Minibinder design against Cas7/Cst2/DevR

The target is the bacterial type I-B CRISPR-associated protein Cas7/Cst2/DevR.

Target sequence: MNNFNLKGISIVWLSKTDLSNLNAGEGGGGNVTELKTYDNGRKPYASGQSVRHAIRQAVERNYQGALKCTPESPCGNVKECWLCDMFGYLNPKLGEGFDRRWSPIKVTPALGQIASEIVTDMLIRMSDKTKSDGKSESKKEETLIPMDEETEEVDEVEEKGGSKDQRIAYVQIMSNVYRIGLSLDVANLGKVIKPVYEGKGKEQKFREWEIVTDIGNEERKNRAIALLHAIGGIADFAKQARNATSLAPDIFIAGMHTRYSHRILRALSLDDKGNVNPDELRVILQDLQDDGAKLFLGFTPQVVANEGVLISTIKEFNLEPVNPIRALQNLMDAVRNASIE

Starting binder sequence: NEDREEFKAAYKEIVKFLVEFFNVLDDLDDEEFLAEADKDLEKLIAAFSKVSSNGEQLEGLRKVSRLIEQSDSYEDFMDELLDELTKAYKEQ

Predicted starting complex, target first:
Amino acid sequence: MNNFNLKGISIVWLSKTDLSNLNAGEGGGGNVTELKTYDNGRKPYASGQSVRHAIRQAVERNYQGALKCTPESPCGNVKECWLCDMFGYLNPKLGEGFDRRWSPIKVTPALGQIASEIVTDMLIRMSDKTKSDGKSESKKEETLIPMDEETEEVDEVEEKGGSKDQRIAYVQIMSNVYRIGLSLDVANLGKVIKPVYEGKGKEQKFREWEIVTDIGNEERKNRAIALLHAIGGIADFAKQARNATSLAPDIFIAGMHTRYSHRILRALSLDDKGNVNPDELRVILQDLQDDGAKLFLGFTPQVVANEGVLISTIKEFNLEPVNPIRALQNLMDAVRNASIE
Amino acid sequence: NEDREEFKAAYKEIVKFLVEFFNVLDDLDDEEFLAEADKDLEKLIAAFSKVSSNGEQLEGLRKVSRLIEQSDSYEDFMDELLDELTKAYKEQ
């Protein structure tokens, strides 16, 4: 009787965490690295590429061997390789153009929601202690500069010429609540669809779409569920990160859709002080339910400044607060039981 | 002659650019970021134009580059660009 045909999954979440970028003045030189910001420099962000990288790493950690190649040398095998299926690829084919796949996964940047002042902390390192008599430099060197938890920047200022043996390193840390969004095109996951043309040369005309790869509905669900499982364990945007950083959902709203939809991705927009707008949230949730979406909510206290308003708004839509890991499990179970095409 | 070697080097640089950006291009709707990517691509096409003697292929590449400024769909732009690069390589 219920003919819910799952075609899309979307999730928006908030992660209360730090982004850090440490220039390795201790390790052997580096480039000047700027922390990315938006809204006139008031809010930090990580790029969508960084978000995709973190998700890919989370999938690899949970499902070793599922990624059969690297983005730099993709194998193109959607049937066997989760990298090429889930994250897409581009391969040159000498003389025959390009073998390519658009990823069924789309992400937003990780957008810091809270406006704050950015503070650059300095770490000063002494590199020639045996040569110094240790007199005046010891009273000049205070060991640590306090870090501001709300705003931190990494900015490299290094003495050119190298005649001094001192190095200056900067640590930038941006504590914030980051909003991250993801949409999965379930209908395209584990499928390769190619156009078929009729005629020759410049007289070619489109005829039909042909499915040239279909890994089957149970394996397609396995990959969708694996993605959701990986979101629960997202960590570390930077390739060279030294700090343990959780990017997993502290609060999320997810939807199972009968069409591909991005509408949920703004549901957890916060103002500069971390408050949700209940009117905007209500409009989005009403539209999604009217469109037949099945909604899931994960909740952690002390993330949204007006959390009482968030909870009361969510309850208008018959969503009860459930801790994030349980809510993700409920979502994965629902996907396992869904009908797909 | 070996103008073909300069062509292959310029082609290789464009392909390298596209591969490096591929994972994020279809996720971006930030018009400023798109404009920056178009500037990088335009610079690569200009370098490619200096080594190619095939004027129709060069004109095709320039037309595709301008679609970034006017397109609402990265996927359509990328498909057209890749097709034009394929034509340019085959016509060499």

All structures here are computed, and the binding outcomes are predictions drawn from them rather than measurements.

Trial 1 puts D79E and T86V into the starting binder, the first parent sequence, and the pair loosens predicted binding. In binder helix 4, Asp79 forms a salt bridge with the target's Arg100, and Thr86 rests against the target's Gly97. One mutation lengthens the acid and the other replaces a hydroxyl with a methyl group. The variant cannot be placed reliably on the target, and this trial cannot say which mutation matters. Neither is kept.

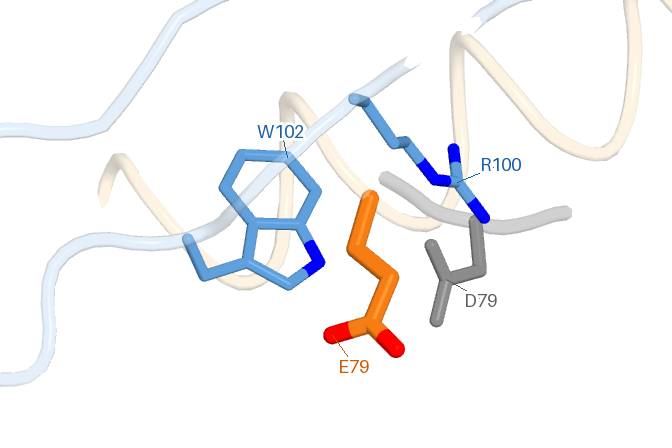
D79E beside target Arg100 and Trp102, with the old side chain in gray, the new one in orange and target residues in blue. These views use one predicted model apiece and draw its polar contacts as dashes; the text follows the consensus of the predictions, so the two can differ.

Trial 2 combines D26I and L82E, which on this prediction would make binding weaker. Binder loop residue Asp26 has no consistent contact, whereas Leu82 in helix 4 lies against the target's Leu90, Phe98 and Arg100. No dependable binding arrangement emerges for the variant. A charge on that largely nonpolar patch is a plausible cause, though D26I may contribute. Both are dropped.

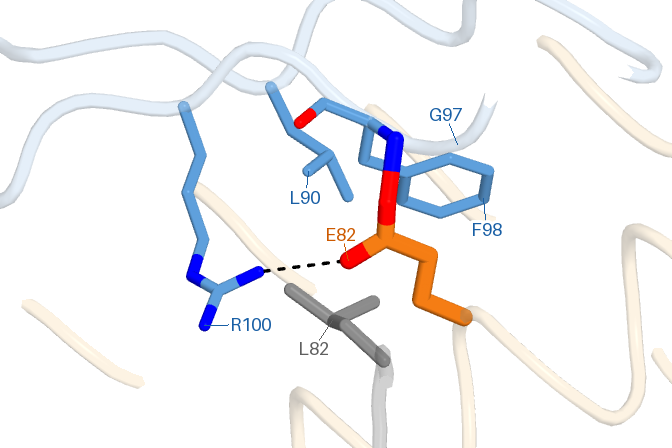
L82E with target Leu90, Gly97, Phe98 and Arg100.

Trial 3 tries T86V alone, and binding drops, per model. The parent's Thr86 touches the target's Gly97, but with valine the position of the whole binder becomes uncertain. The two side chains are similar in size, so the hydroxyl may matter, although no hydrogen bond to the target is evident. This mutation could account for trial 1 by itself, and it is discarded.

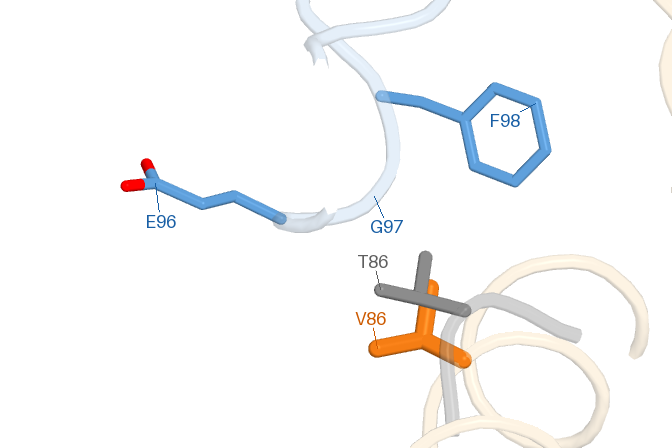
T86V with target Glu96, Gly97 and Phe98.

In trial 4, V24S and K90Y together loosen predicted binding. Val24 in binder helix 1 touches the target's Gln49, and Lys90 in helix 4 lies along the target's Glu96. Serine offers less nonpolar surface, and tyrosine removes a positive charge beside an acid. Either could be unfavorable, but the variant has no trustworthy placement to inspect. The parent sequence stays.

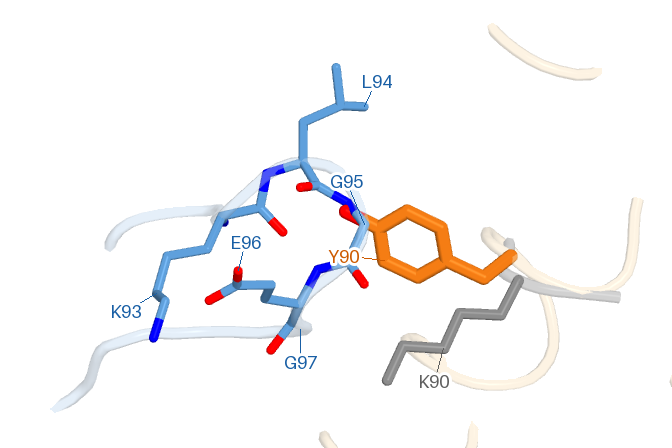
K90Y, overlaid on the parent complex, with target residues Lys93 through Gly97.

Trial 5 introduces L18K, which is predicted to make binding weaker. Leu18 in binder helix 1 only grazes the target's Leu90, and the lysine variant finds no convincing fit. So light a contact explains little. The charge may be unwelcome near Leu90, or the leucine may support the binder's own fold. The mutation is not kept.

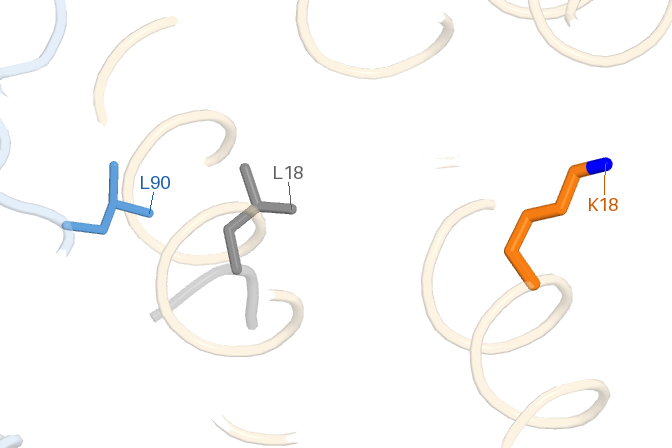
L18K, overlaid on the parent complex, with target Leu90.

Trial 6 tries L82R, and modelled binding falls. Arginine replaces the binder leucine that sits on the target's Leu90, Phe98 and Arg100, and the complex is again poorly defined. Variants with either charge here have now fared worse, which suggests a need for a nonpolar side chain more than a dislike of one particular charge. Leu82 stays.

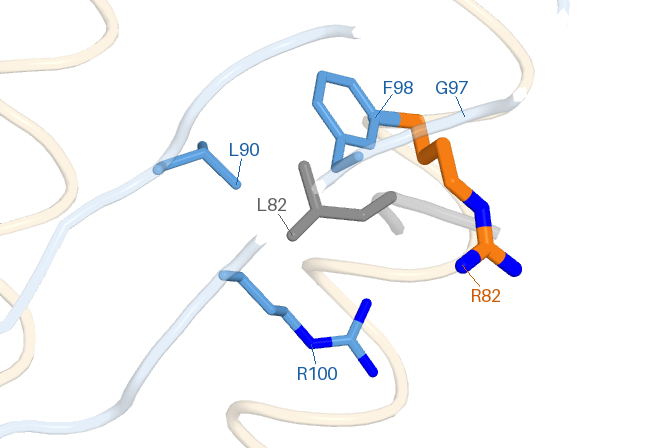
L82R with target Leu90, Gly97, Phe98 and Arg100.

Engineered into the parent sequence in trial 7, the K43R mutation tightens predicted binding. This position in binder helix 2 makes no lasting contact with the target as either lysine or arginine, and the charge is unchanged. The binder does shift on the target, so the effect is presumably indirect, and contacts at the mutated residue do not explain it. K43R is carried forward.

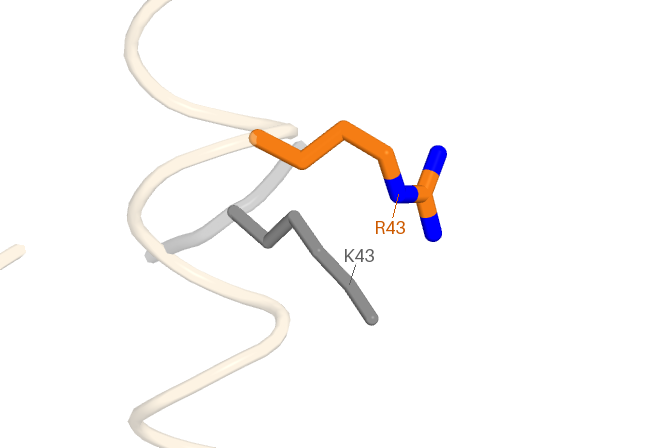
K43R, with the earlier binder overlaid on the variant's complex and no target residue near enough to draw.

Trial 8 pairs D26W with D72S, and on this prediction binding would be weaker. In the shifted parent, the binder's Asp26 lies against the target's Arg52, forms a salt bridge with it, and makes a backbone hydrogen bond to His53. Asp72, in another binder loop, touches the target's Lys106. The variant has no reliable placement. Removing acids from beside basic target residues may be the cause, as may the bulk of tryptophan, but the mutations cannot be separated. Neither is kept.

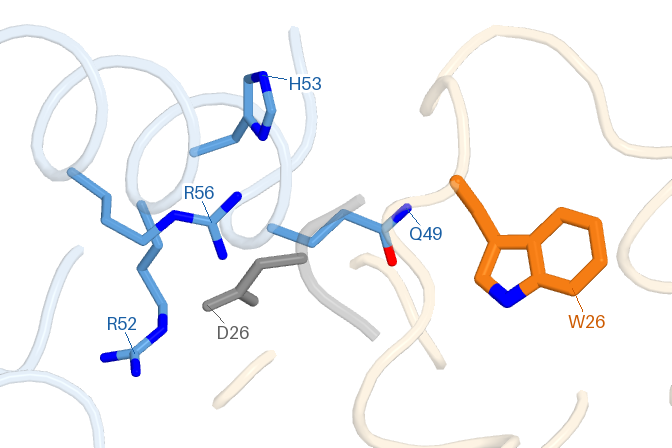
D26W, overlaid on the parent complex, with target Gln49, Arg52, His53 and Arg56.

Trial 9 tries F48Y, and binding rises sharply, per model. Neither ring at this helix 2 position makes steady contact with the target, yet the binder moves again. Its Phe21 now rests on the target's Gln49 and makes a backbone hydrogen bond to it, and its Asn23 gains a backbone hydrogen bond to the target's Arg56. Binder Asp26 gives up its contacts with Arg52 and His53. The added hydroxyl may alter how the binder's helices pack, presenting the end of helix 1 differently. F48Y joins the parent sequence.

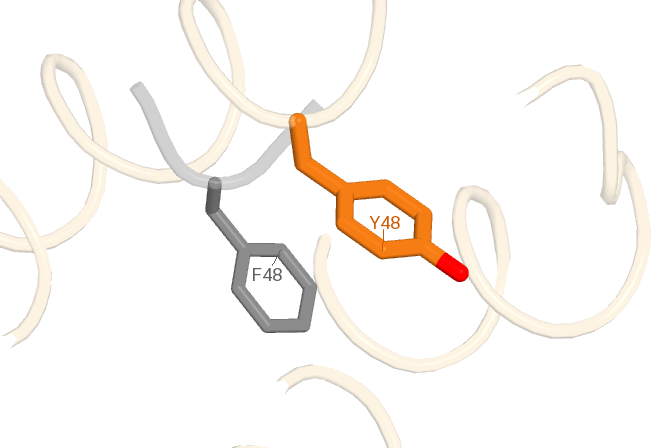
F48Y, with the earlier binder overlaid on the variant's complex and no target residue near enough to draw.

In trial 10, M78T and L82A, both in binder helix 4, greatly loosen predicted binding. Thr78 still touches the target's Trp102, as methionine does, but Ala82 keeps only Phe98 and no longer reaches Leu90 or Arg100. Elsewhere the binder's Tyr74 picks up the target's Gln49, while Phe21 loses its hydrogen bond to Gln49 and Leu25 leaves His53 and Arg56. The smaller side chains probably underfill the nonpolar patch, though their separate shares are unknown. Both are dropped.

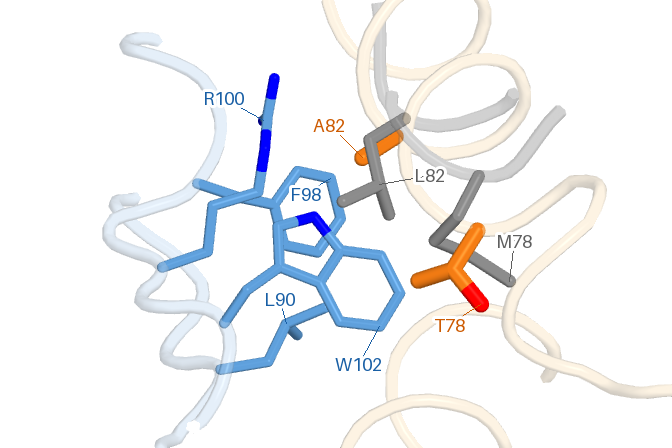
L82A and M78T with target Leu90, Phe98, Arg100 and Trp102.

Trial 11 makes L85A and T86D, which are predicted to leave binding much weaker. Farther along binder helix 4, Leu85 covers the target's Phe98, and alanine loses that contact. Asp86 lies against Phe98, whereas threonine lies against Gly97. The binder's Leu25 also parts from the target's Arg52, His53 and Arg56. An acid is probably a poor substitute for leucine beside an aromatic ring, but either mutation could drive the loss. The parent sequence is unchanged.

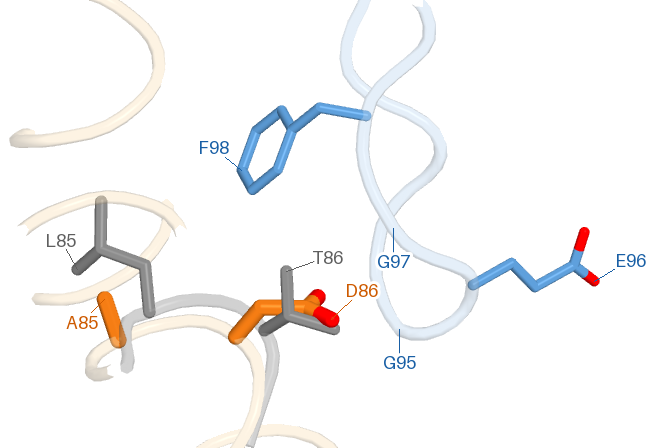
T86D and L85A with target Gly95, Glu96, Gly97 and Phe98.

Trial 12 tries L25E, and modelled binding holds about steady. In the binder loop, Leu25 spreads across Gln49, Arg52, His53 and Arg56 on a target helix. Glutamate still touches Arg52 and forms salt bridges with Arg52 and Arg56, but no longer meets Gln49 or His53. The charge pairing seems to roughly repay the lost packing, so this basic surface appears to accept either chemistry. With no clear gain, Leu25 is retained.

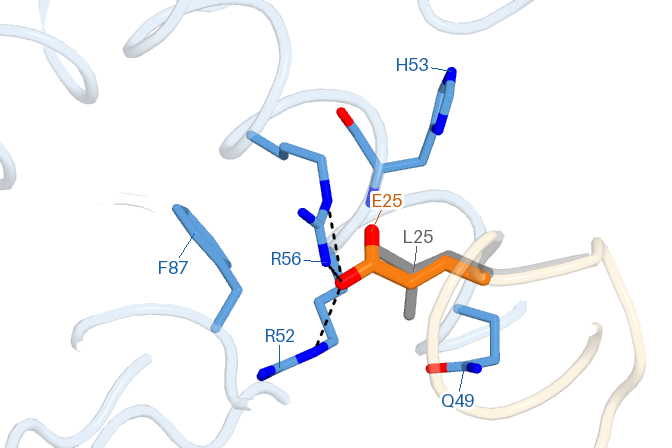
L25E with target Gln49, Arg52, His53, Arg56 and Phe87.

Added to the parent sequence in trial 13, D26E and K39R tighten predicted binding. The binder's Asp26 by now only brushes the target's Gln49, whereas Glu26 makes a backbone hydrogen bond to it. Position 39 in binder helix 2 has no steady target contact before or after. The new bond is a plausible source of the gain, but K39R could act indirectly, as K43R seems to. Both are carried forward.

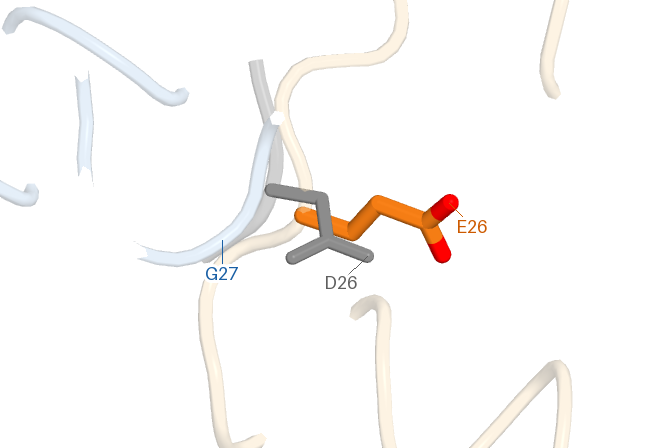
D26E with target Gly27.

Trial 14 tests D79E alone, and on this prediction binding would be essentially no different. Like the binder's Asp79, Glu79 forms a salt bridge with the target's Arg100 and both touches and hydrogen-bonds to Trp102. Binder Leu25 loses its contact with the target's Gln49 at no evident cost. Either acid seems to serve, which fits T86V being the problem in trial 1, although the parent has changed since. Asp79 stays.

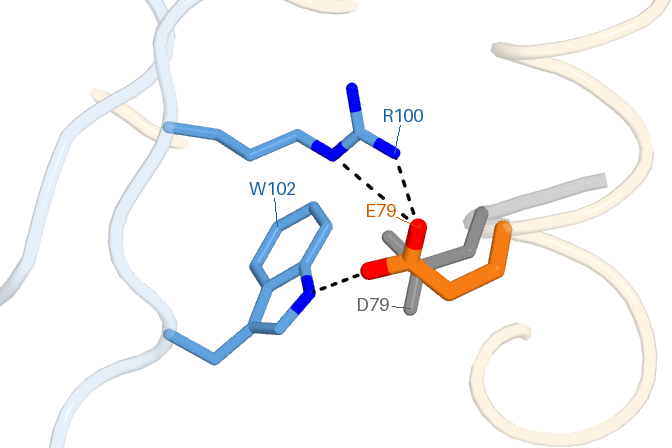
D79E with target Arg100 and Trp102.

Trial 15 tries V15N, and binding drops steeply, per model. Val15 in binder helix 1 sits against the target's Pro92 and Phe98, and with asparagine no credible arrangement is found. Those rings offer an amide little to hydrogen-bond with, so burying it there is probably costly. The mutation is discarded.

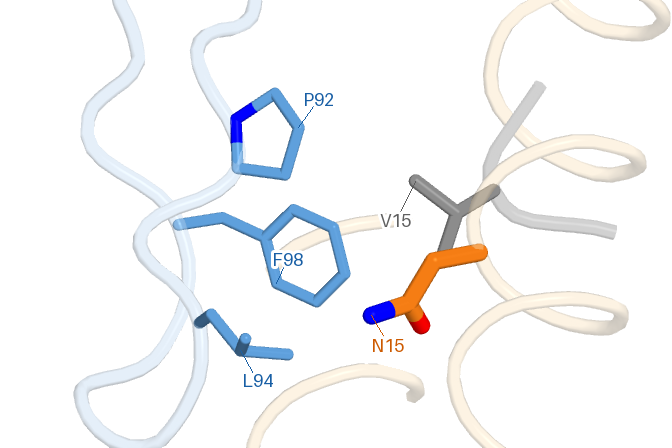
V15N, overlaid on the parent complex, with target Pro92, Leu94 and Phe98.

In trial 16, the E75R mutation greatly loosens predicted binding. Glu75 in binder helix 4 forms a salt bridge with the target's Lys106. Arg75 touches Lys106 and Trp102, but loses the bridge and brings a positive charge close to the target's Arg52. The binder gains contacts from Phe22 to Tyr89, Val24 to Glu72 and Tyr74 to Trp102, while Leu25 and Glu26 lose their links to Gln49 and Leu82 leaves Trp102. Trading attraction for repulsion likely outweighs the added packing. Glu75 stays.

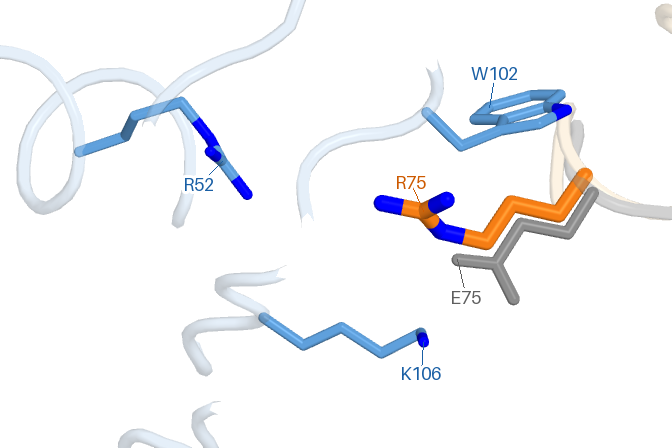
E75R with target Arg52, Trp102 and Lys106.

The best design is the parent sequence from trial 13, carrying D26E, K39R, K43R and F48Y. Its interface is modelled with confidence, and it is predicted to bind far better than the starting binder.

Final binder sequence: NEDREEFKAAYKEIVKFLVEFFNVLEDLDDEEFLAEADRDLERLIAAYSKVSSNGEQLEGLRKVSRLIEQSDSYEDFMDELLDELTKAYKEQ

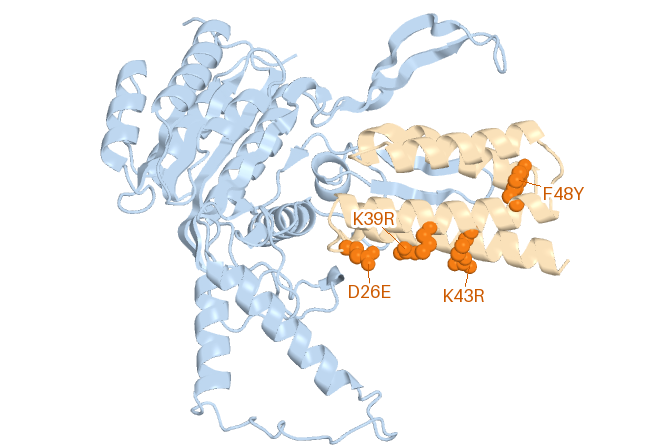
The whole final complex, with the target in pale blue, the binder in pale orange and side chains that differ from the start as orange spheres.

The predictions favor a binder that covers the target's Leu90, Pro92, Phe98 and Trp102 with nonpolar side chains from helices 1 and 4. Val15 and Leu82 have the clearest support from single mutations, and Val19, Phe22, Met78 and Leu85 complete the patch. Nearby, threonine is preferred over valine at binder position 86, and Leu18 over lysine.

Around that patch, the predictions favor acids facing the target's basic residues: Glu75 for Lys106, and Asp83 and either acid at position 79 for Arg100. The binder's Asp29 and Glu32 also pair with the target's Lys36, though neither is tested. Binder Phe21, Asn23 and Glu26 make backbone hydrogen bonds with the target's Gln49 and Arg56, and position 25 accepts leucine or glutamate. In binder helix 2, Arg43 and especially Tyr48 improve predicted binding without steady target contact, apparently by changing how the binder sits. The predictions argue against polar or charged side chains on the nonpolar patch, against shrinking the helix 4 residues that fill it, and against a positive charge facing the target's Arg52 and Lys106.